# Designing a minibinder against a GNAT family N-acetyltransferase

The target is a GNAT family N-acetyltransferase from Gammaproteobacteria.

Target sequence: MELILPANQYRDSYIDYIDELGREERYPFPMDFDYSDFEKMLAKINDFSKGVNLPSGFVQSSTFWLVDSGALVGVTNIRHRLNKEIEHCGGHIGLSIRPSYRGKGLGNKLMHLSIEKLWQLGVDTIHIHCYKDNMSSARAIISNGGQLISELPLEYKVVQRYLVTRT

Starting binder sequence: MSERQRELVRLYEDRLGFQPAVTVRAFDRMLGDVLSPEDVREVRRRAFPELSEDDGDALLNLEGFRRYLRAALEFIGER

A model of the two together, with the target as the first chain:
Amino acid sequence: MELILPANQYRDSYIDYIDELGREERYPFPMDFDYSDFEKMLAKINDFSKGVNLPSGFVQSSTFWLVDSGALVGVTNIRHRLNKEIEHCGGHIGLSIRPSYRGKGLGNKLMHLSIEKLWQLGVDTIHIHCYKDNMSSARAIISNGGQLISELPLEYKVVQRYLVTRT
Amino acid sequence: MSERQRELVRLYEDRLGFQPAVTVRAFDRMLGDVLSPEDVREVRRRAFPELSEDDGDALLNLEGFRRYLRAALEFIGER
Repeated sequence: MELILPANQYRDSYIDYIDELGREERYPFPMDFDYSDFEKMLAKINDFSKGVNLPSGFVQSSTFWLVDSGALVGVTNIRHRLNKEIEHCGGHIGLSIRPSYRGKGLGNKLMHLSIEKLWQLGVDTIHIHCYKDNMSSARAIISNGGQLISELPLEYKVVQRYLVTRT
Repeated sequence: MSERQRELVRLYEDRLGFQPAVTVRAFDRMLGDVLSPEDVREVRRRAFPELSEDDGDALLNLEGFRRYLRAALEFIGER
């Protein structure tokens, strides 16, 4: 089980992953890119990683695929830096576990690997946010050393904001 | 706010309000749960008259979200 850069080798597994999501939110945001031209999708993801052709208000971010035994099982997007709005709500990490692979501890593993990637980029204080009622995300953040620093009440939801500091 | 407007805000927070970035396609998909396809097109035209039907991959930052959500809430409020 390892993180890879998005690659054409896993095209069929990616399409199956998207099919499993069905009507679920496509998260993190690159998962909602048009994949009918897969090479174009990969190039767009790579542009974000290189910090080129970024739309206004976006920051550089890298996407990695968690693969296990030839299957794509998770996706993470890590932001190399934050702007004021993302620091307030959003944070450094967005991740997804393929529906058929949930409930097996992969969320904790992918969170750990995402944090390590950010440390390698020189991000020593990592902001990670989740909805308060998303208990599996909150557990993954806390088990990886997250400390709750604040809550942001929305109209119907509460966002929890965590920090992970490199020791 | 009307009942339909409250439904939209709840749906927004459930699906999109956490994400600092989504595509126009994702927002249109969410609106489609509350509005007809014709009404979704009109809301999009109001919010982003510069975008064409083929711009589903266009990315919305937080300002884009606010603009689109506001247009949808106003549209519903006219009914």

Every structure and outcome here comes from computational prediction rather than measurement.

## 1. T23E+R66Q

Binder loop residue T23 packs against and hydrogen-bonds to target D32, while R66, in binder helix 4, has no steady target contact. Should the binder carry T23E+R66Q, its predicted affinity falls sharply.

E23 reaches target F33, D34 and K44 but gives up D32. A carboxylate probably suits that acidic neighbour less well than a hydroxyl does, although R66Q may contribute.

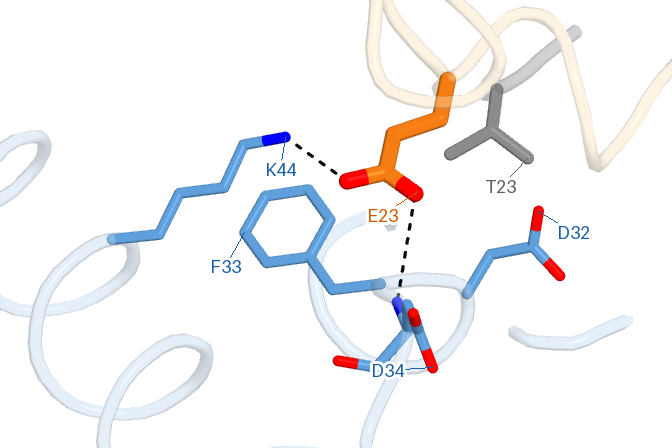
T23E is shown with the old side chain in gray, the new one in orange, and target D32, F33, D34 and K44 in blue. The close-ups each come from a single predicted structure, whose polar contacts are dashed; only those that persist from model to model count as bonds in the text.

## 2. E13F+P20Q+D57S

E13, in binder helix 1, hydrogen-bonds to the backbone of target E155, Y156 and K157. In the binder's loops, P20 rests against target R79, I86 and G90, and D57 hydrogen-bonds to target D34 and K44. With the starting design as the baseline, these substitutions greatly lower computed affinity.

The binder cannot be placed reliably. One plausible cause is that phenylalanine cannot reproduce glutamate's side-chain hydrogen bonds.

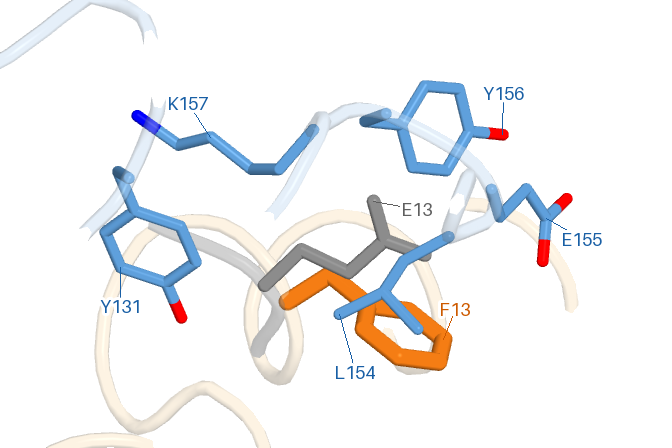
E13F is shown with target Y131 and L154 through K157.

## 3. E13I+D33Q

Binder E13 holds the target's E155–K157 backbone, and D33, in binder helix 2, forms a salt bridge with target R23. In the E13I+D33Q variant, modelled recognition of the target is much poorer.

No dependable binding arrangement emerges. Each substitution removes an interacting carboxylate, so either could be responsible.

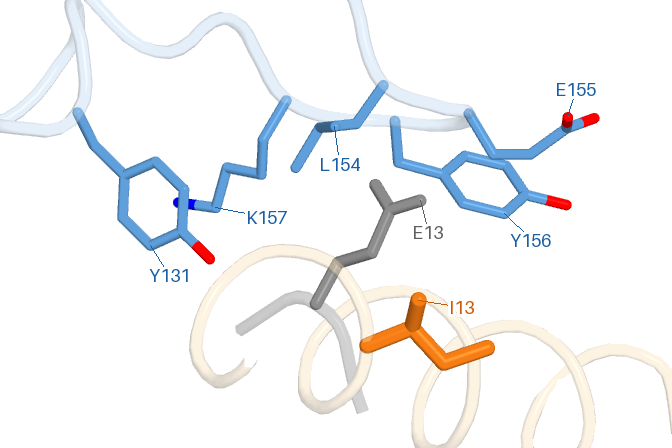
E13I is laid onto the earlier design's pose beside target Y131 and L154 through K157.

## 4. F18P+P20G

Binder loop residue F18 lies against target Y27, H129, C130, Y131 and V159, and its neighbour P20 against target R79, I86 and G90. Should the binder carry F18P+P20G, its affinity is expected to rise. This becomes the best design so far.

P18 keeps the packing with target C130 and Y131 and adds a backbone hydrogen bond to target G90, which G20 only grazes. Farther away, binder L59 gains contact with target F29, and binder R66 pairs with target E85. Moving the rigid proline and adding a flexible glycine may let the loop settle better despite its smaller side chains.

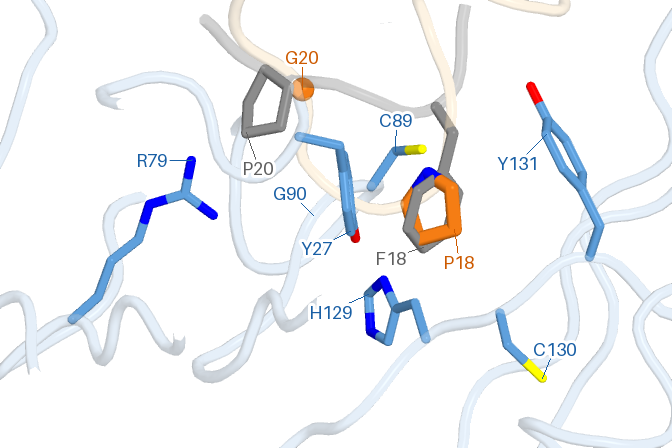
F18P+P20G is shown with target Y27, R79, G90, C130 and Y131.

## 5. V9G+D14Y+A21V

In binder helix 1, V9 touches target E155 and Y156, and D14 forms a salt bridge with target K157. Binder loop residue A21 sits against target F29 and F58. Relative to the best design so far, the combination greatly lowers predicted affinity.

The model finds no convincing complex. Glycine could weaken the helix, tyrosine cannot keep the salt bridge, and valine might crowd the aromatic rings.

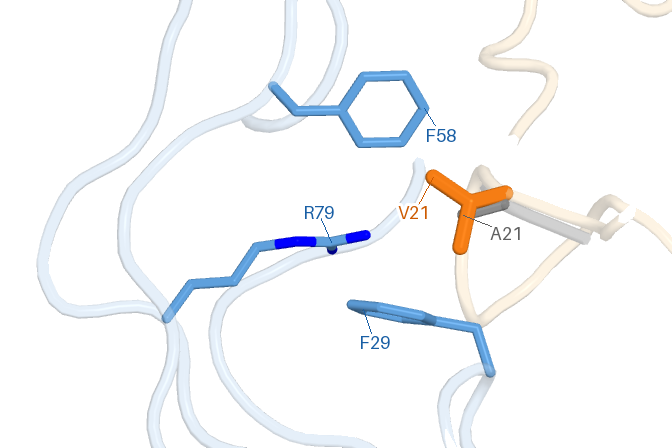
A21V is shown with target F29, F58 and R79.

## 6. L16F+G64E

Neither L16, in a binder loop, nor G64, in binder helix 4, touches the target consistently. In the L16F+G64E variant, predicted recognition is better, and both substitutions are carried forward.

F16 packs against target E25 and makes a backbone hydrogen bond to target Y131, while E64 has no steady partner. Binder G17 and Q19 gain hydrogen bonds to target E25 and G90, respectively, although some contacts disappear, including binder P18's bond to G90. The larger side chain may reseat the loop, but its effect is not separated from that of G64E.

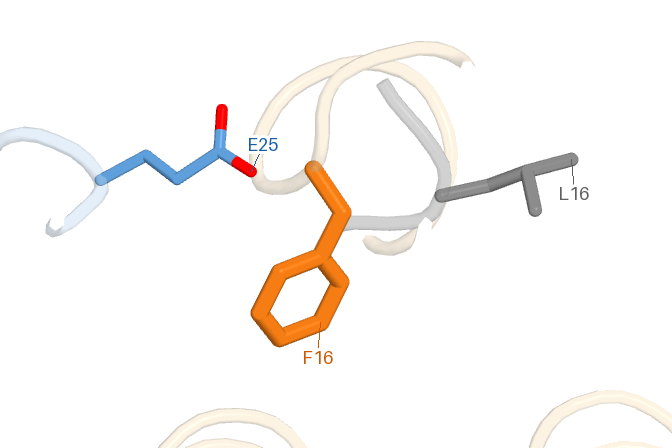
L16F is shown beside target E25, with the old binder laid onto the new pose.

## 7. P18L+Q19R+T23S

Binder P18 packs against target C130, Y131 and V159. Along the same loop, Q19 hydrogen-bonds to target Y27 and the backbone of G90 and I93, and T23 engages target D32. Should the binder carry all three substitutions, its computed affinity drops steeply.

L18 touches the same residues as proline. R19 gains a salt bridge to target E25 but leaves G90 and I93, and S23 keeps its bonds to target D32 without the packing. The new charge pair apparently cannot make up for the altered loop fit.

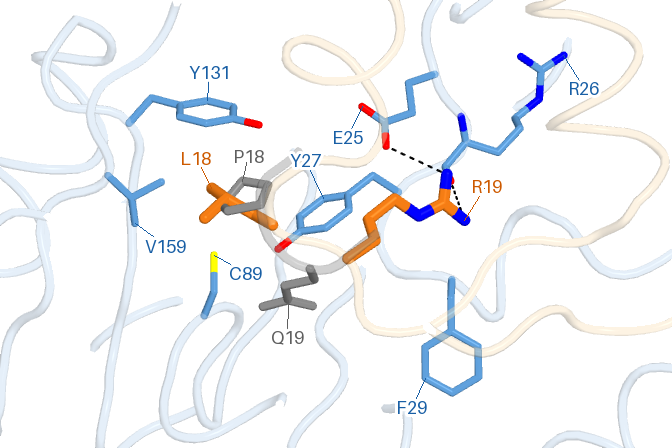
Q19R+P18L is shown with target E25, R26, Y27, Y131 and V159.

## 8. Q19V+A26K

Binder Q19 hydrogen-bonds to target Y27, G90 and I93, whereas A26, in binder helix 2, only brushes target D32. With the best design so far as the baseline, Q19V+A26K lowers modelled affinity.

V19 retains only packing against target Y27. K26 adds a salt bridge to target E25 and a bond to the backbone of target R26, but losing glutamine's hydrogen bonds probably outweighs these gains.

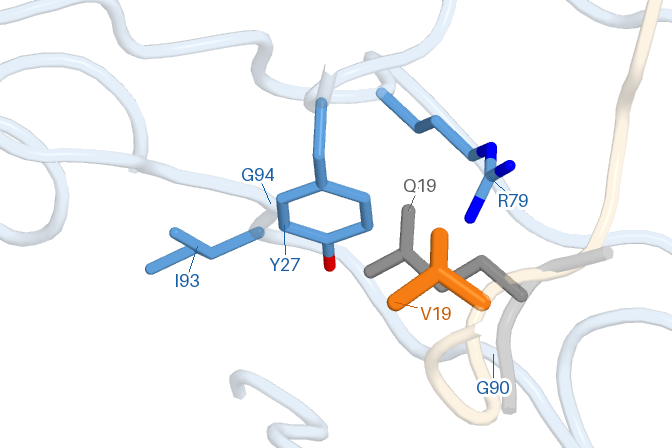
Q19V is shown with target Y27, R79, G90 and I93.

## 9. R15Y+F16Y+T23K

R15, in binder helix 1, sits near the similarly charged target R23. Binder F16 contacts target E25 and Y131, and binder T23 bonds to target D32. In this variant, predicted recognition is far poorer.

The binder's placement is too uncertain to read contacts from. Lysine may be too long to replace threonine's close hydrogen bond, even beside an aspartate, though either tyrosine could also be at fault.

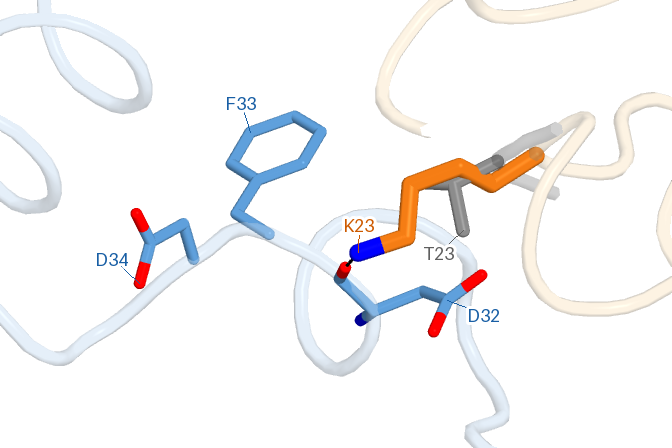
T23K is shown with target D32, F33 and D34.

## 10. E13F+L60F

Binder E13 bonds to the target's E155–K157 backbone, while binder loop residue L60 makes only glancing contact with target F58. Should the binder carry E13F+L60F, its affinity is predicted to fall a long way.

F13 packs along target L154 through K157 without those hydrogen bonds, and F60 remains marginal. Every variant replacing binder E13 has fared badly, which suggests that hydrophobic packing cannot stand in for its carboxylate, although none changes it alone.

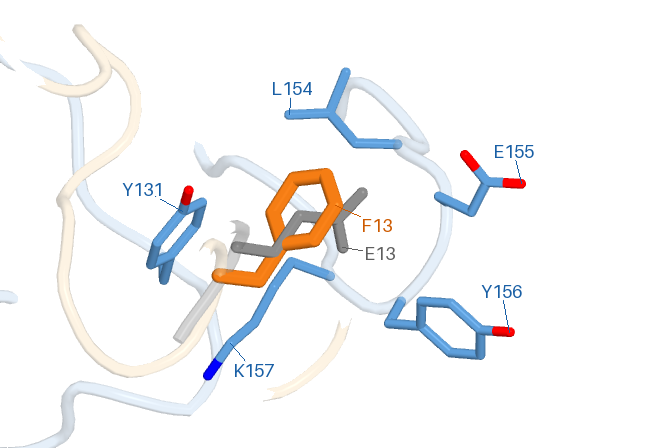
E13F is shown beside target Y131, L154, E155, Y156 and K157.

## 11. A21L+N61S+R66L

Binder A21 touches target F29 and F58. Binder loop residue N61 bonds to the backbone of target S56 and packs against G57 and F58, while binder R66 pairs with target E85. Against the best design so far, these substitutions sharply lower computed affinity.

No trustworthy pose results. As with A21V, a larger side chain may not fit against the target's phenylalanines, but changing the polar contacts could matter too.

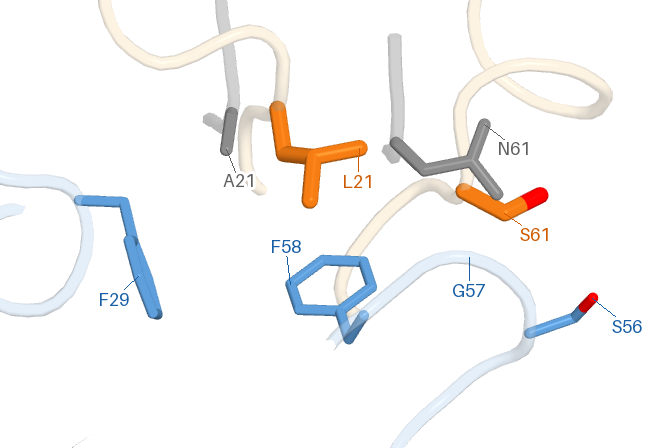
A21L+N61S is shown with target F29, S56, G57 and F58.

## 12. P18V+R25E

Binder P18 rests on target C130, Y131 and V159, and R25, in binder helix 2, hydrogen-bonds to the backbone of target D32. In the P18V+R25E variant, modelled recognition is poorer.

V18 keeps the packing and adds target H129, but E25 has no lasting contact, and binder Q19 loses target G90 and I93. Likely causes are an acid replacing a hydrogen-bond donor and the loss of proline's restraint on the loop.

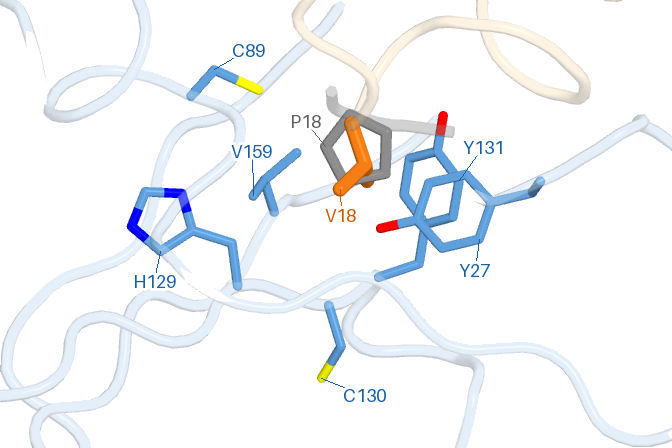
P18V is shown with target H129, C130, Y131 and V159.

## 13. P18N+R70D

Binder P18 covers the target's C130, Y131 and V159 patch, while R70, in binder helix 4, has no steady target contact. Should the binder carry P18N+R70D, its expected affinity falls greatly.

N18 makes a backbone hydrogen bond to target Y131 but leaves C130. Binder F16 and G17 lose their respective bonds to target Y131 and E25. A polar, more flexible residue probably suits this largely nonpolar patch poorly.

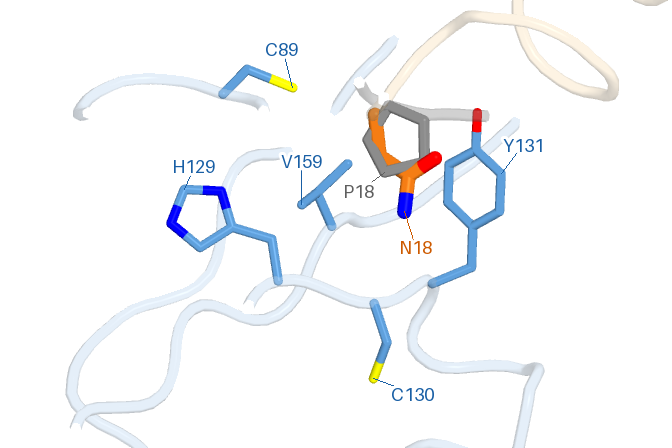
P18N is shown with target C89, H129, C130, Y131 and V159.

## 14. M30L+F65Q+R70D

Binder M30 lies in helix 2, and F65 and R70 in helix 4, all without steady target contacts. With the best design so far as the baseline, M30L+F65Q+R70D raises predicted affinity. All three substitutions are kept.

The new residues do not engage the target either. Elsewhere, binder Q19 shifts from target G90 toward P28 and F29, binder E13 regains a backbone bond to target Y131, and binder R15 no longer sits close to target R23. Direct contacts do not explain the gain, which may reflect changed packing within the binder. The presence of R70D here also points to P18N as the likelier problem in variant 13.

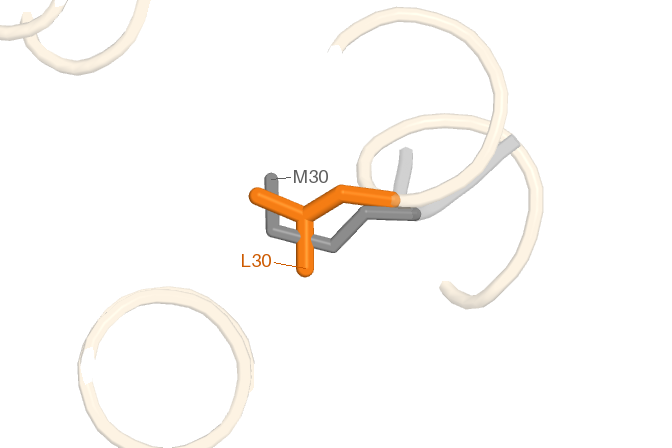
M30L is shown with no target residue close enough to draw.

## 15. D14L+Q19H+A26R

Binder D14 pairs with target K157, and binder A26 skims target D32. Binder Q19 now packs along target Y27 through F29 and bonds to the F29 backbone. In this variant, computed recognition is poorer.

L14 loses the salt bridge, and H19 contacts target Y27 and G90 while leaving P28 and F29. Binder R26 pairs with target D32 but also approaches the positive charge of target R26. The lost contacts and added repulsion may together outweigh the new pair.

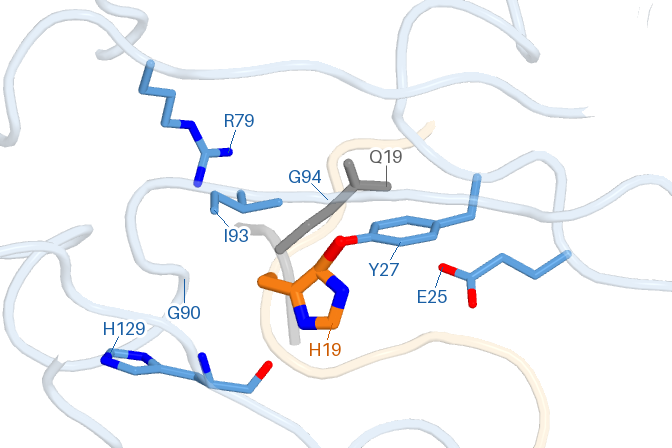
Q19H is shown with target Y27, R79, G90 and I93.

## 16. R10M+E63R

R10, in binder helix 1, packs against target Y156. E63, in binder helix 4, makes a backbone hydrogen bond to target E85 despite their shared negative charge. Should the binder carry R10M+E63R, its predicted affinity holds roughly steady, and the substitutions are not kept.

M10 preserves the packing, R63 forms a salt bridge with target E85, and binder R29 gains one with target D32. These charge pairs bring no evident net benefit, perhaps because water competes for them.

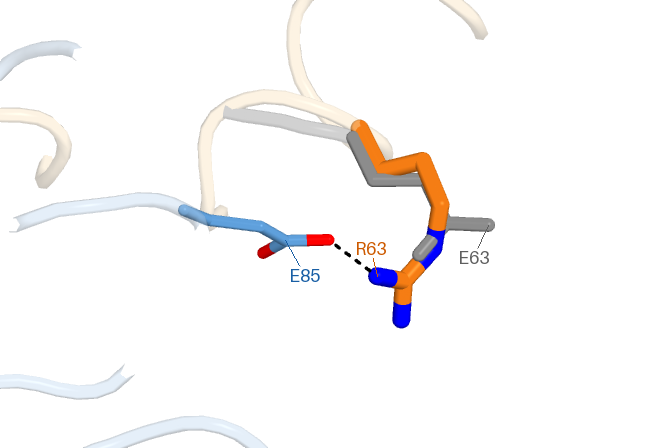
E63R is shown with target E85.

## The final design and what the target wants

The best design overall is variant 14, which carries L16F+F18P+P20G+M30L+G64E+F65Q+R70D relative to the start. Its predicted binding is far better than the starting design's, and its interface is modelled with confidence.

Final binder sequence: MSERQRELVRLYEDRFGPQGAVTVRAFDRLLGDVLSPEDVREVRRRAFPELSEDDGDALLNLEEQRRYLDAALEFIGER

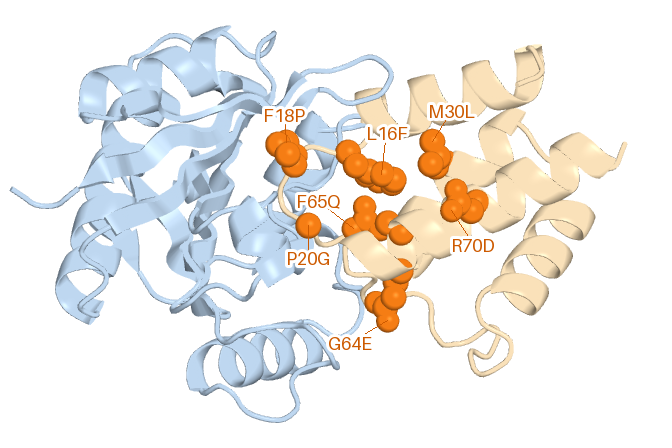
The whole final complex is shown with the target in pale blue, the binder in pale orange, and side chains that differ from the start as orange spheres.

Because substitutions always come in groups, preferences at single positions are inferences. In binder helix 1, the predictions favor glutamate at 13 to hydrogen-bond to the target's E155–K157 backbone. Binder V9 and R10 support it by packing against target Y156, and binder D14 pairs with target K157.

In the binder loop that follows, they favor phenylalanine at 16, proline at 18 against target C130, Y131 and V159, and glycine at 20. Position 19 does best with glutamine, whose amide can bond to the target backbone. Position 21 appears to need a small side chain against target F29 and F58, while threonine at 23 and arginine at 25 supply hydrogen bonds to target D32.

Farther along, the favored design keeps binder D57 paired with target K44, hydrophobic binder L59 among target F29, F33, F48 and F58, and binder N61 through E63 around target E85. Positions without target contacts, such as binder 30, 65 and 70, are also worth varying.

The predictions disfavor hydrophobic replacements at binder 13, bulk at 21, long charged residues at 23, and exchanging P18 or Q19. Above all, they favor preserving loop fit and hydrogen bonds to the target backbone over trading them for new salt bridges.